Interviewer: What is the target?

Designer: It is phosphoenolpyruvate–glycerone phosphotransferase from Bacillota, or possibly one domain of it. The site is a largely helical surface, where hydrophobic side chains are bordered by polar residues and loops. All structures and outcomes here are computed, with no experimental measurement behind them.

Interviewer: The target sequence is MSTGILIVSHSEKLAQGLVELVSEMGNENVIIREAGGTSDGRLGTDAVRIQEALESSDFENCKSILIYCDLGSSIISSEMAIEMIDDDDLTEKIHLVDCPLVEGAFTGVVQASVTDDVDEIINVSKQARDMHKGDDA

The starting design, a 66-residue minibinder, is MRRSAREEAIDIARQRFAELYRSLDPDGRFAVIFAAFEFLDILRRTGDPEEALRRFEETVERRLNR

Predicted complex (target, then binder):
Amino acid sequence: MSTGILIVSHSEKLAQGLVELVSEMGNENVIIREAGGTSDGRLGTDAVRIQEALESSDFENCKSILIYCDLGSSIISSEMAIEMIDDDDLTEKIHLVDCPLVEGAFTGVVQASVTDDVDEIINVSKQARDMHKGDDA
Amino acid sequence: MRRSAREEAIDIARQRFAELYRSLDPDGRFAVIFAAFEFLDILRRTGDPEEALRRFEETVERRLNR
Repeated sequence: MSTGILIVSHSEKLAQGLVELVSEMGNENVIIREAGGTSDGRLGTDAVRIQEALESSDFENCKSILIYCDLGSSIISSEMAIEMIDDDDLTEKIHLVDCPLVEGAFTGVVQASVTDDVDEIINVSKQARDMHKGDDA
Repeated sequence: MRRSAREEAIDIARQRFAELYRSLDPDGRFAVIFAAFEFLDILRRTGDPEEALRRFEETVERRLNR
């Protein structure tokens, strides 16, 4: 079964760029979409836009849907979008992942390409939370 | 379904990434992500899947031995 990944950001361009970046490691097992910015293309978040993405036919056959967020209001809008969904079967599949956006989504896509075990995918994304960058540490 | 040599190389890199990443400490996890990006860059520039995969493994080994 497929895993859905939804990238939510204050910036539509950032979300689209991240979709492009992580999609190189994706395959038929992972469906990757974005709901960045407002519906009119400005900076901000839009719970209705997020809800519409979660309810779209693109995720129809996904076992799980994982939301990756950049900043605080992206998290709040995503939580609001989930609350606005009336379909309990859908909401049971949705997981908001507590991780840094770029590294968490990248590792999530790689893992979702090789397994549909949602707990395993979330775990590897969360492991990005304490990642160290740089060669000189 | 027919897959290109590029797609096969990415599938191998995906599998190796998944095998390595979860068992490593934070520095090791960064090293594997770095190697995956380098793999993709080399694959795009050269179109040589064997070279890209060789460099992936070399980069992981080099950074884990720091």

Where do they meet?

Designer: The binder's first two helices cover the target's L21, M25, F106, T107 and V110, reaching its E24 on one side and its V124, Q127 and M131 on the other. Swaps always name binder residues, and the starting design is our initial running best.

Interviewer: Take R22E+R29H+F30L+R63K. The binder's R22 and R29 form salt bridges with the target's E120 and D130, F30 lies against the target's M131, H132 and K133, and R63 has no steady contact. Is this variant predicted to bind more strongly?

Designer: No, more weakly. Both salt bridges go, and L30 reaches only the target's M131. Those losses may contribute, but no single swap can be blamed.

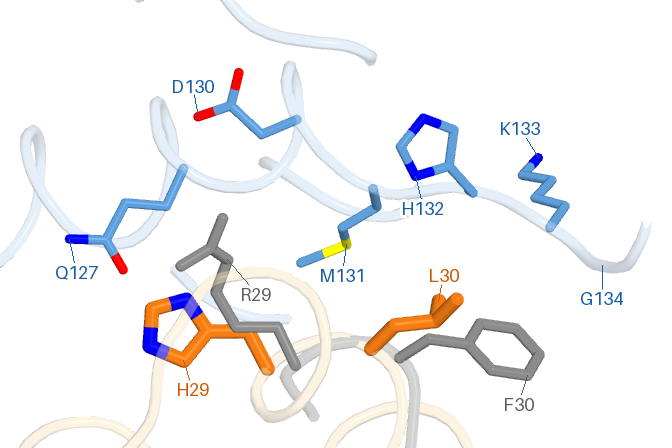
R29H and F30L near the target's Q127, D130 and M131, with old side chains gray, new ones orange and target residues blue. In every panel, a dashed line is a polar contact in that particular model; the text counts only contacts that most of the models share.

Interviewer: In R6Y+F37M, R6 on helix 1 pairs with the target's E24, and F37 on helix 2 touches the target's L21 and F106. Harmful or helpful?

Designer: Neither, apparently, so the running best stays. Y6 loses the salt bridge, while M37 keeps both hydrophobic partners. That suggests neither the bridge nor the ring is essential.

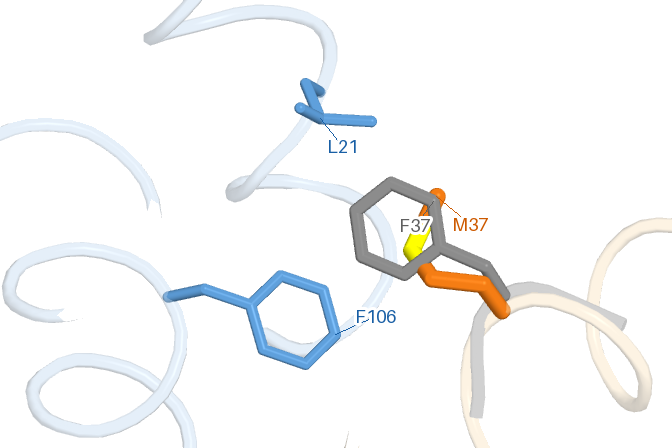
F37M beside the target's L21 and F106.

Interviewer: Y21 on helix 1 rests against the target's T107, V124, Q127 and M131, and hydrogen-bonds to the V124 backbone. How would Y21W change engagement?

Designer: Predicted engagement is about the same, and the swap is not kept. Tryptophan preserves those contacts, reaches the target's A128 and hydrogen-bonds to Q127. However, the binder's R22 and R29 lose polar contacts, including the bridge to the target's D130, so gains and losses may cancel.

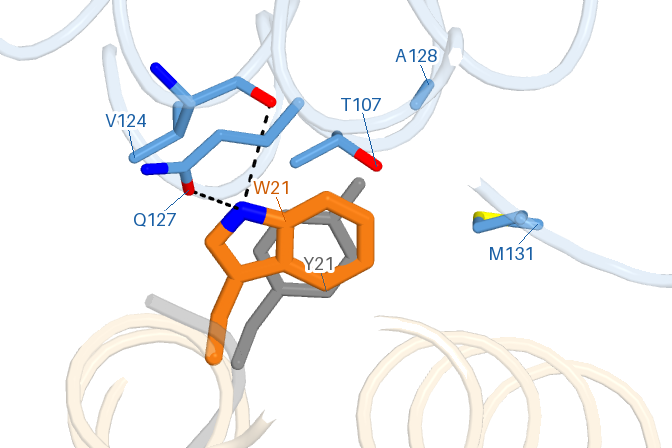
Y21W among the target's T107, V124, Q127, A128 and M131.

Interviewer: Evaluate the effect of F17Y on affinity. F17, on helix 1, sits against the target's F106, T107 and V110.

Designer: Predicted affinity increases, and this becomes the running best. The ring keeps its neighbors and gains a hydrogen bond to the target's T107. Tyrosine probably suits this spot because it covers hydrophobic surface while giving the threonine hydroxyl a partner.

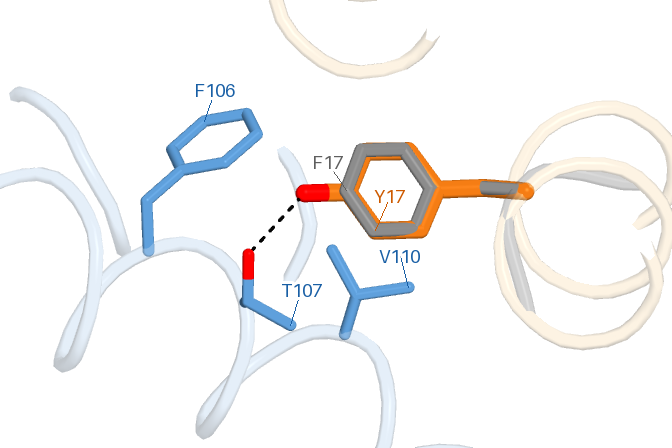
F17Y with the target's F106, T107 and V110.

Interviewer: So if I introduce F37L, replacing the ring that meets the target's L21 and F106, does binding go down?

Designer: No, it is predicted to hold steady, and we keep the running best. Leucine lets go of the target's L21 but still touches F106. A smaller hydrophobic side chain seems sufficient.

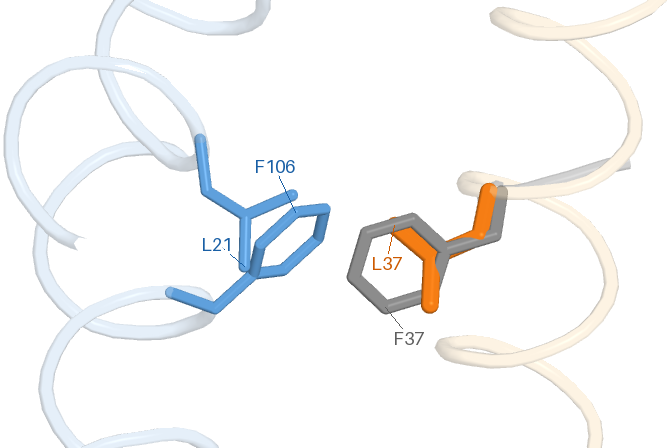
F37L next to the target's L21 and F106.

Interviewer: R22, on helix 1, has its salt bridge to the target's E120. Does R22L compromise recognition?

Designer: Yes, predicted recognition suffers, so it is dropped. Leucine leans on the target's E120 and V124 but cannot pair with a charge. It may be a poor neighbor for glutamate, though that doesn't show the bridge is required.

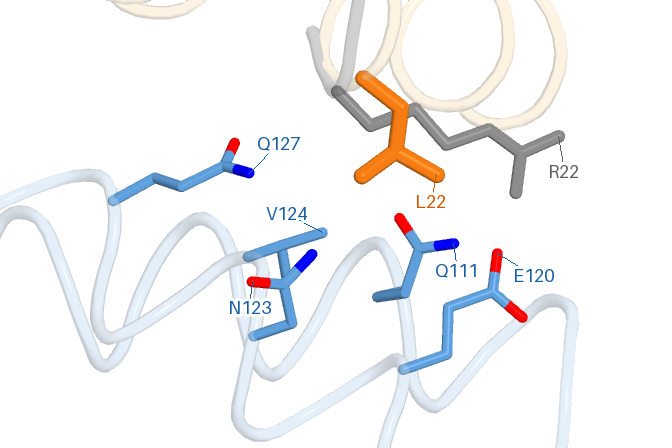
R22L near the target's E120, V124 and Q127.

Interviewer: Consider Q15I+Y21M+D27N+I33W. Q15 touches the target's V114, Y21 sits by its V124 and M131, D27 grazes its H132, and I33 meets its E103 and M131. Is this a stronger binder than the running best?

Designer: No, it is predicted to be far weaker, with no reliable placement on the target. Losing the ring at binder position 21 or crowding position 33 could be responsible, but there are no trustworthy contacts to check.

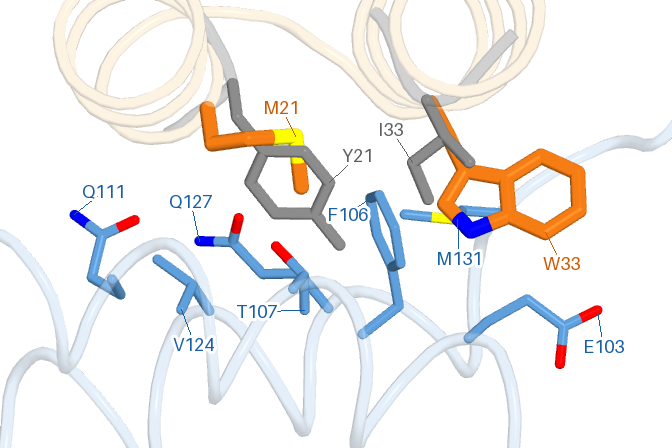
Y21M and I33W with the target's E103, T107, V124 and M131.

Interviewer: What about Y17I+L40M? Y17 covers the target's F106, T107 and V110, and L40 on helix 2 touches its E24 and M25. Harmful or helpful?

Designer: Harmful, apparently, in the prediction. I17 retains only the target's V110 and loses the T107 hydrogen bond, while M40 keeps its partners and adds F106. I suspect the missing tyrosine, although the swaps are not separated.

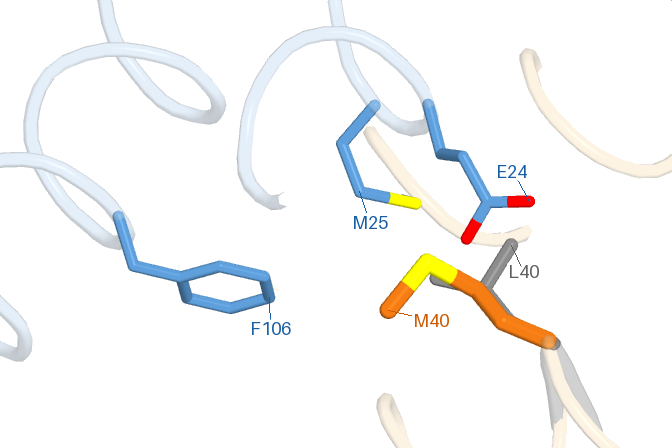
L40M beside the target's E24, M25 and F106.

Interviewer: How would D11S+R22P change engagement? Both are on helix 1, where D11 has no lasting contact and R22 still pairs with the target's E120.

Designer: It strengthens predicted engagement, and both swaps join the running best. S11 makes no steady contact either. P22 touches the target's V124, and its backbone hydrogen-bonds to Q127. The salt bridge is therefore dispensable in this combination. Proline might settle the local backbone, but removing the charge at position 11 could matter too.

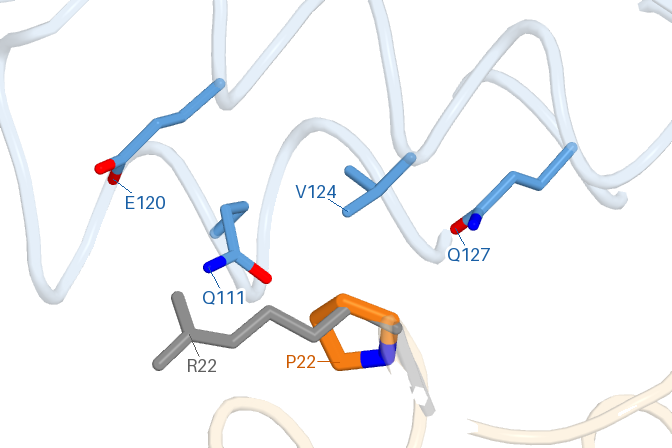
R22P with the target's E120, V124 and Q127.

Interviewer: Evaluate Y17N, which replaces the tyrosine lying against the target's F106 and V110 and bonded to its T107.

Designer: Predicted affinity decreases, so tyrosine stays. Asparagine touches only the target's V110, as isoleucine did. Polarity alone seems insufficient: the side chain probably needs the ring's breadth and reach to meet F106 and T107.

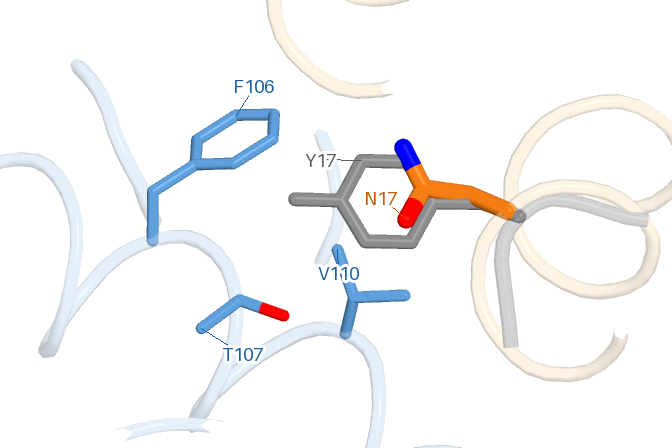
Y17N facing the target's F106, T107 and V110.

Interviewer: In A18M+Y21F+F30N+F37Y, A18 touches the target's V114, Y21 bonds to its V124 backbone, F30 meets its M131 and K133, and F37 meets its L21 and F106. If I introduce these, does binding go down?

Designer: Yes, it is predicted to drop sharply. F21 keeps its neighbors but cannot make that hydrogen bond, and N30 touches only the target's M131. M18 gains contacts and Y37 keeps the old ones, yet the P22 bond to the target's Q127 and the R29 bridge to its D130 disappear. The lost bond at position 21 is one suspect among several.

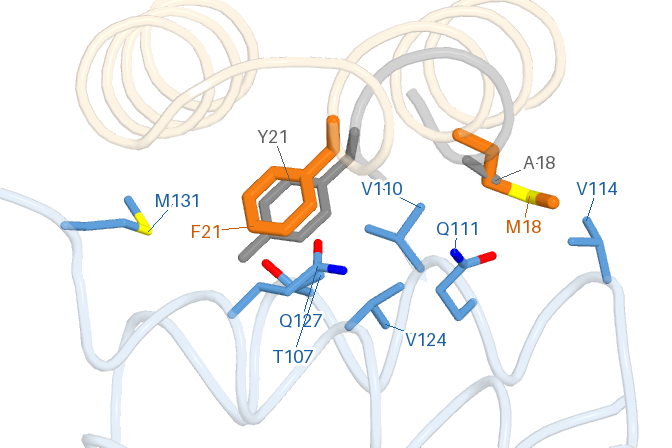
Y21F and A18M near the target's V110, V114, V124 and Q127.

Interviewer: Take I10K+Y21W+R29K+I33M. I10 brushes the target's E24 and M25, Y21 still bonds to its V124, R29 engages its Q127 and D130, and I33 touches its E103 and M131. Is recognition compromised?

Designer: No, predicted recognition improves, and the whole set enters the running best. K10 hydrogen-bonds to the target's E24 backbone, and W21 again adds A128 and a bond to Q127. K29 gives up the target's D130 but meets Q127 and M131, while M33 adds F106. Y21W alone was neutral earlier, so the gain may come from the other swaps or their combined fit.

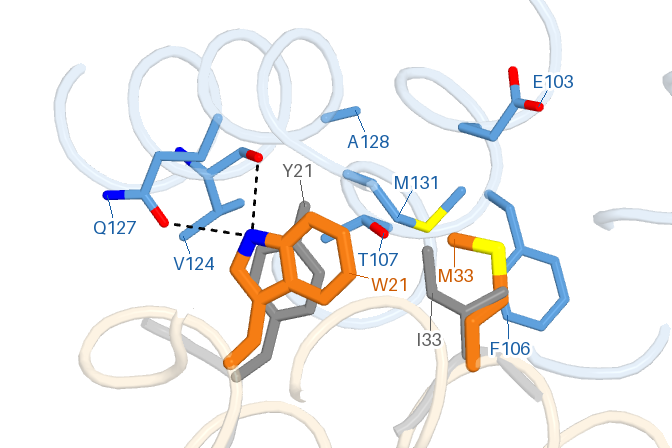
Y21W and I33M among the target's E103, F106, Q127, A128 and M131.

Interviewer: In R14M+A18K+D27F+F30L, R14 hydrogen-bonds to the backbone of the target's M25 and G26. A18 skims its V110, Q111 and V114, D27 bonds to its H132, and F30 lies along M131 to K133. Is this a stronger binder?

Designer: No, predicted binding is far weaker, and the variant finds no dependable docking position. Methionine cannot reproduce arginine's hydrogen bonds, phenylalanine cannot reproduce aspartate's, and lysine may crowd position 18. Any of these could contribute.

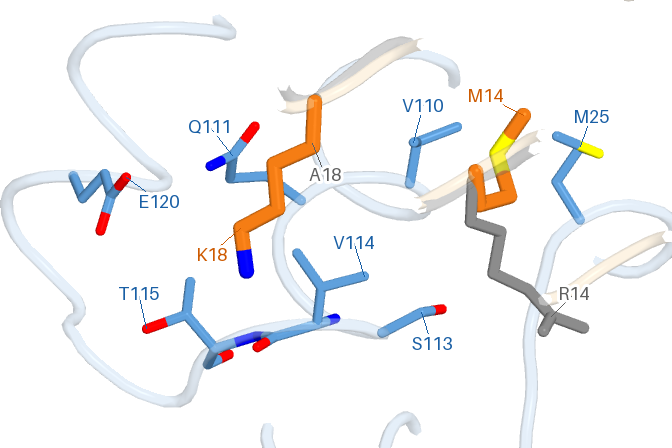
R14M and A18K, laid onto the earlier design's pose, near the target's M25, V110, Q111 and V114.

Interviewer: And L24A+F30A+F37L+E51R? The binder's L24, in a loop, and E51, on helix 3, lack steady contacts. F30 lies along the target's M131 to K133, and F37 meets its L21 and F106. Harmful or helpful?

Designer: Helpful, apparently: predicted binding improves, and this is the new running best. A30 keeps only the target's M131 and L37 only its F106, while A24 and R51 stay out of contact. The contacts don't explain the gain. It does suggest that a small footprint at position 30 is not enough to explain the earlier setbacks.

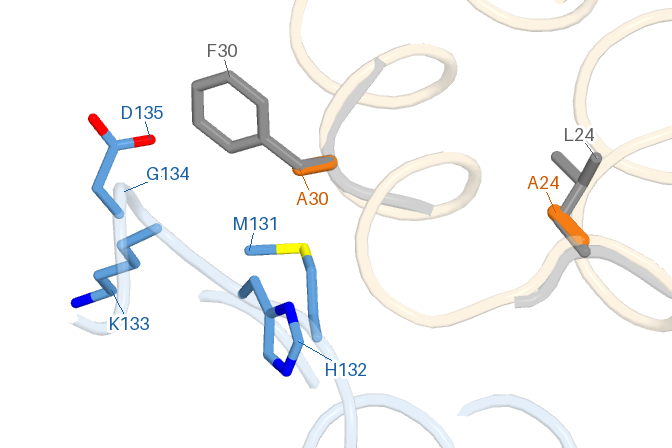
F30A and L24A, shown with the target's M131, H132 and K133.

Interviewer: How would L40Y change engagement, given that L40 rests on the target's E24 and M25?

Designer: It weakens predicted engagement, so leucine stays. Tyrosine keeps those neighbors and hydrogen-bonds to the target's E24 backbone, but K10 loses its own bond there. R14 also loses the target's N27, and W21 its bond to Q127. The bulky ring may disturb the wider fit.

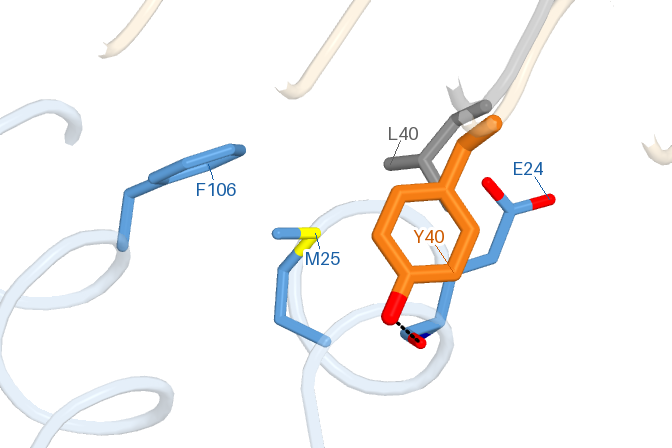
L40Y beside the target's E24, M25 and F106.

Interviewer: Evaluate I42A. I42 is on helix 2, without a steady target contact.

Designer: There is no discernible effect on predicted affinity, and it is not kept. Alanine makes no steady contact either, as fits a position outside the interface.

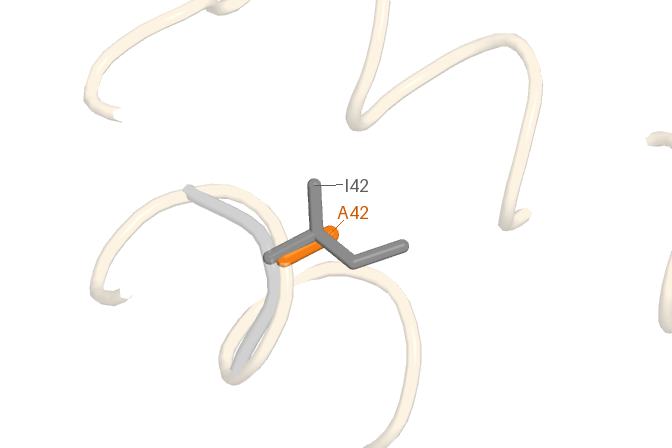
I42A, with no target residue close enough to be drawn.

Interviewer: Which design is best overall?

Designer: The one carrying I10K+D11S+F17Y+Y21W+R22P+L24A+R29K+F30A+I33M+F37L+E51R. It has a confidently modelled interface and is predicted to bind far better than the start.

Its sequence is MRRSAREEAKSIARQRYAELWPSADPDGKAAVMFAALEFLDILRRTGDPERALRRFEETVERRLNR

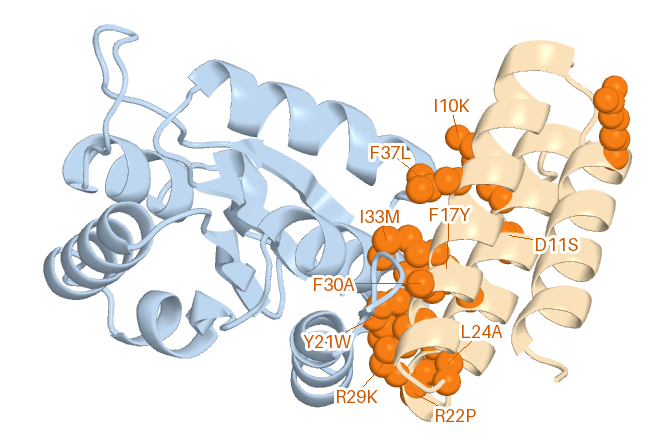
The final complex, with the target pale blue, the binder pale orange and side chains that differ from the start as orange spheres.

Interviewer: What does this target want from a binder?

Designer: The predictions favor aromatic side chains that also hydrogen-bond. Tyrosine at binder position 17, meeting the target's F106, T107 and V110, has the clearest support. At 21, tyrosine or tryptophan fits between the target's T107 and M131 and bonds to the V124 backbone.

They also favor moderately sized hydrophobic residues along helix 2, with M33 and L37 against the target's F106 and L40 against its M25. Position 30 can be small. Around the rim, the binder's K10 and R14 bond to the target backbone from E24 to G26, D27 bonds to H132, K29 to Q127, and R44 pairs with E24, though none is tested alone.

The predictions argue against removing the ring at 17, or placing leucine at 22 or tyrosine at 40. Grouped swaps also suggest caution about losing the hydrogen-bond donors at 14 and 21. Above all, a new contact is not a gain in itself, since it can cost others nearby.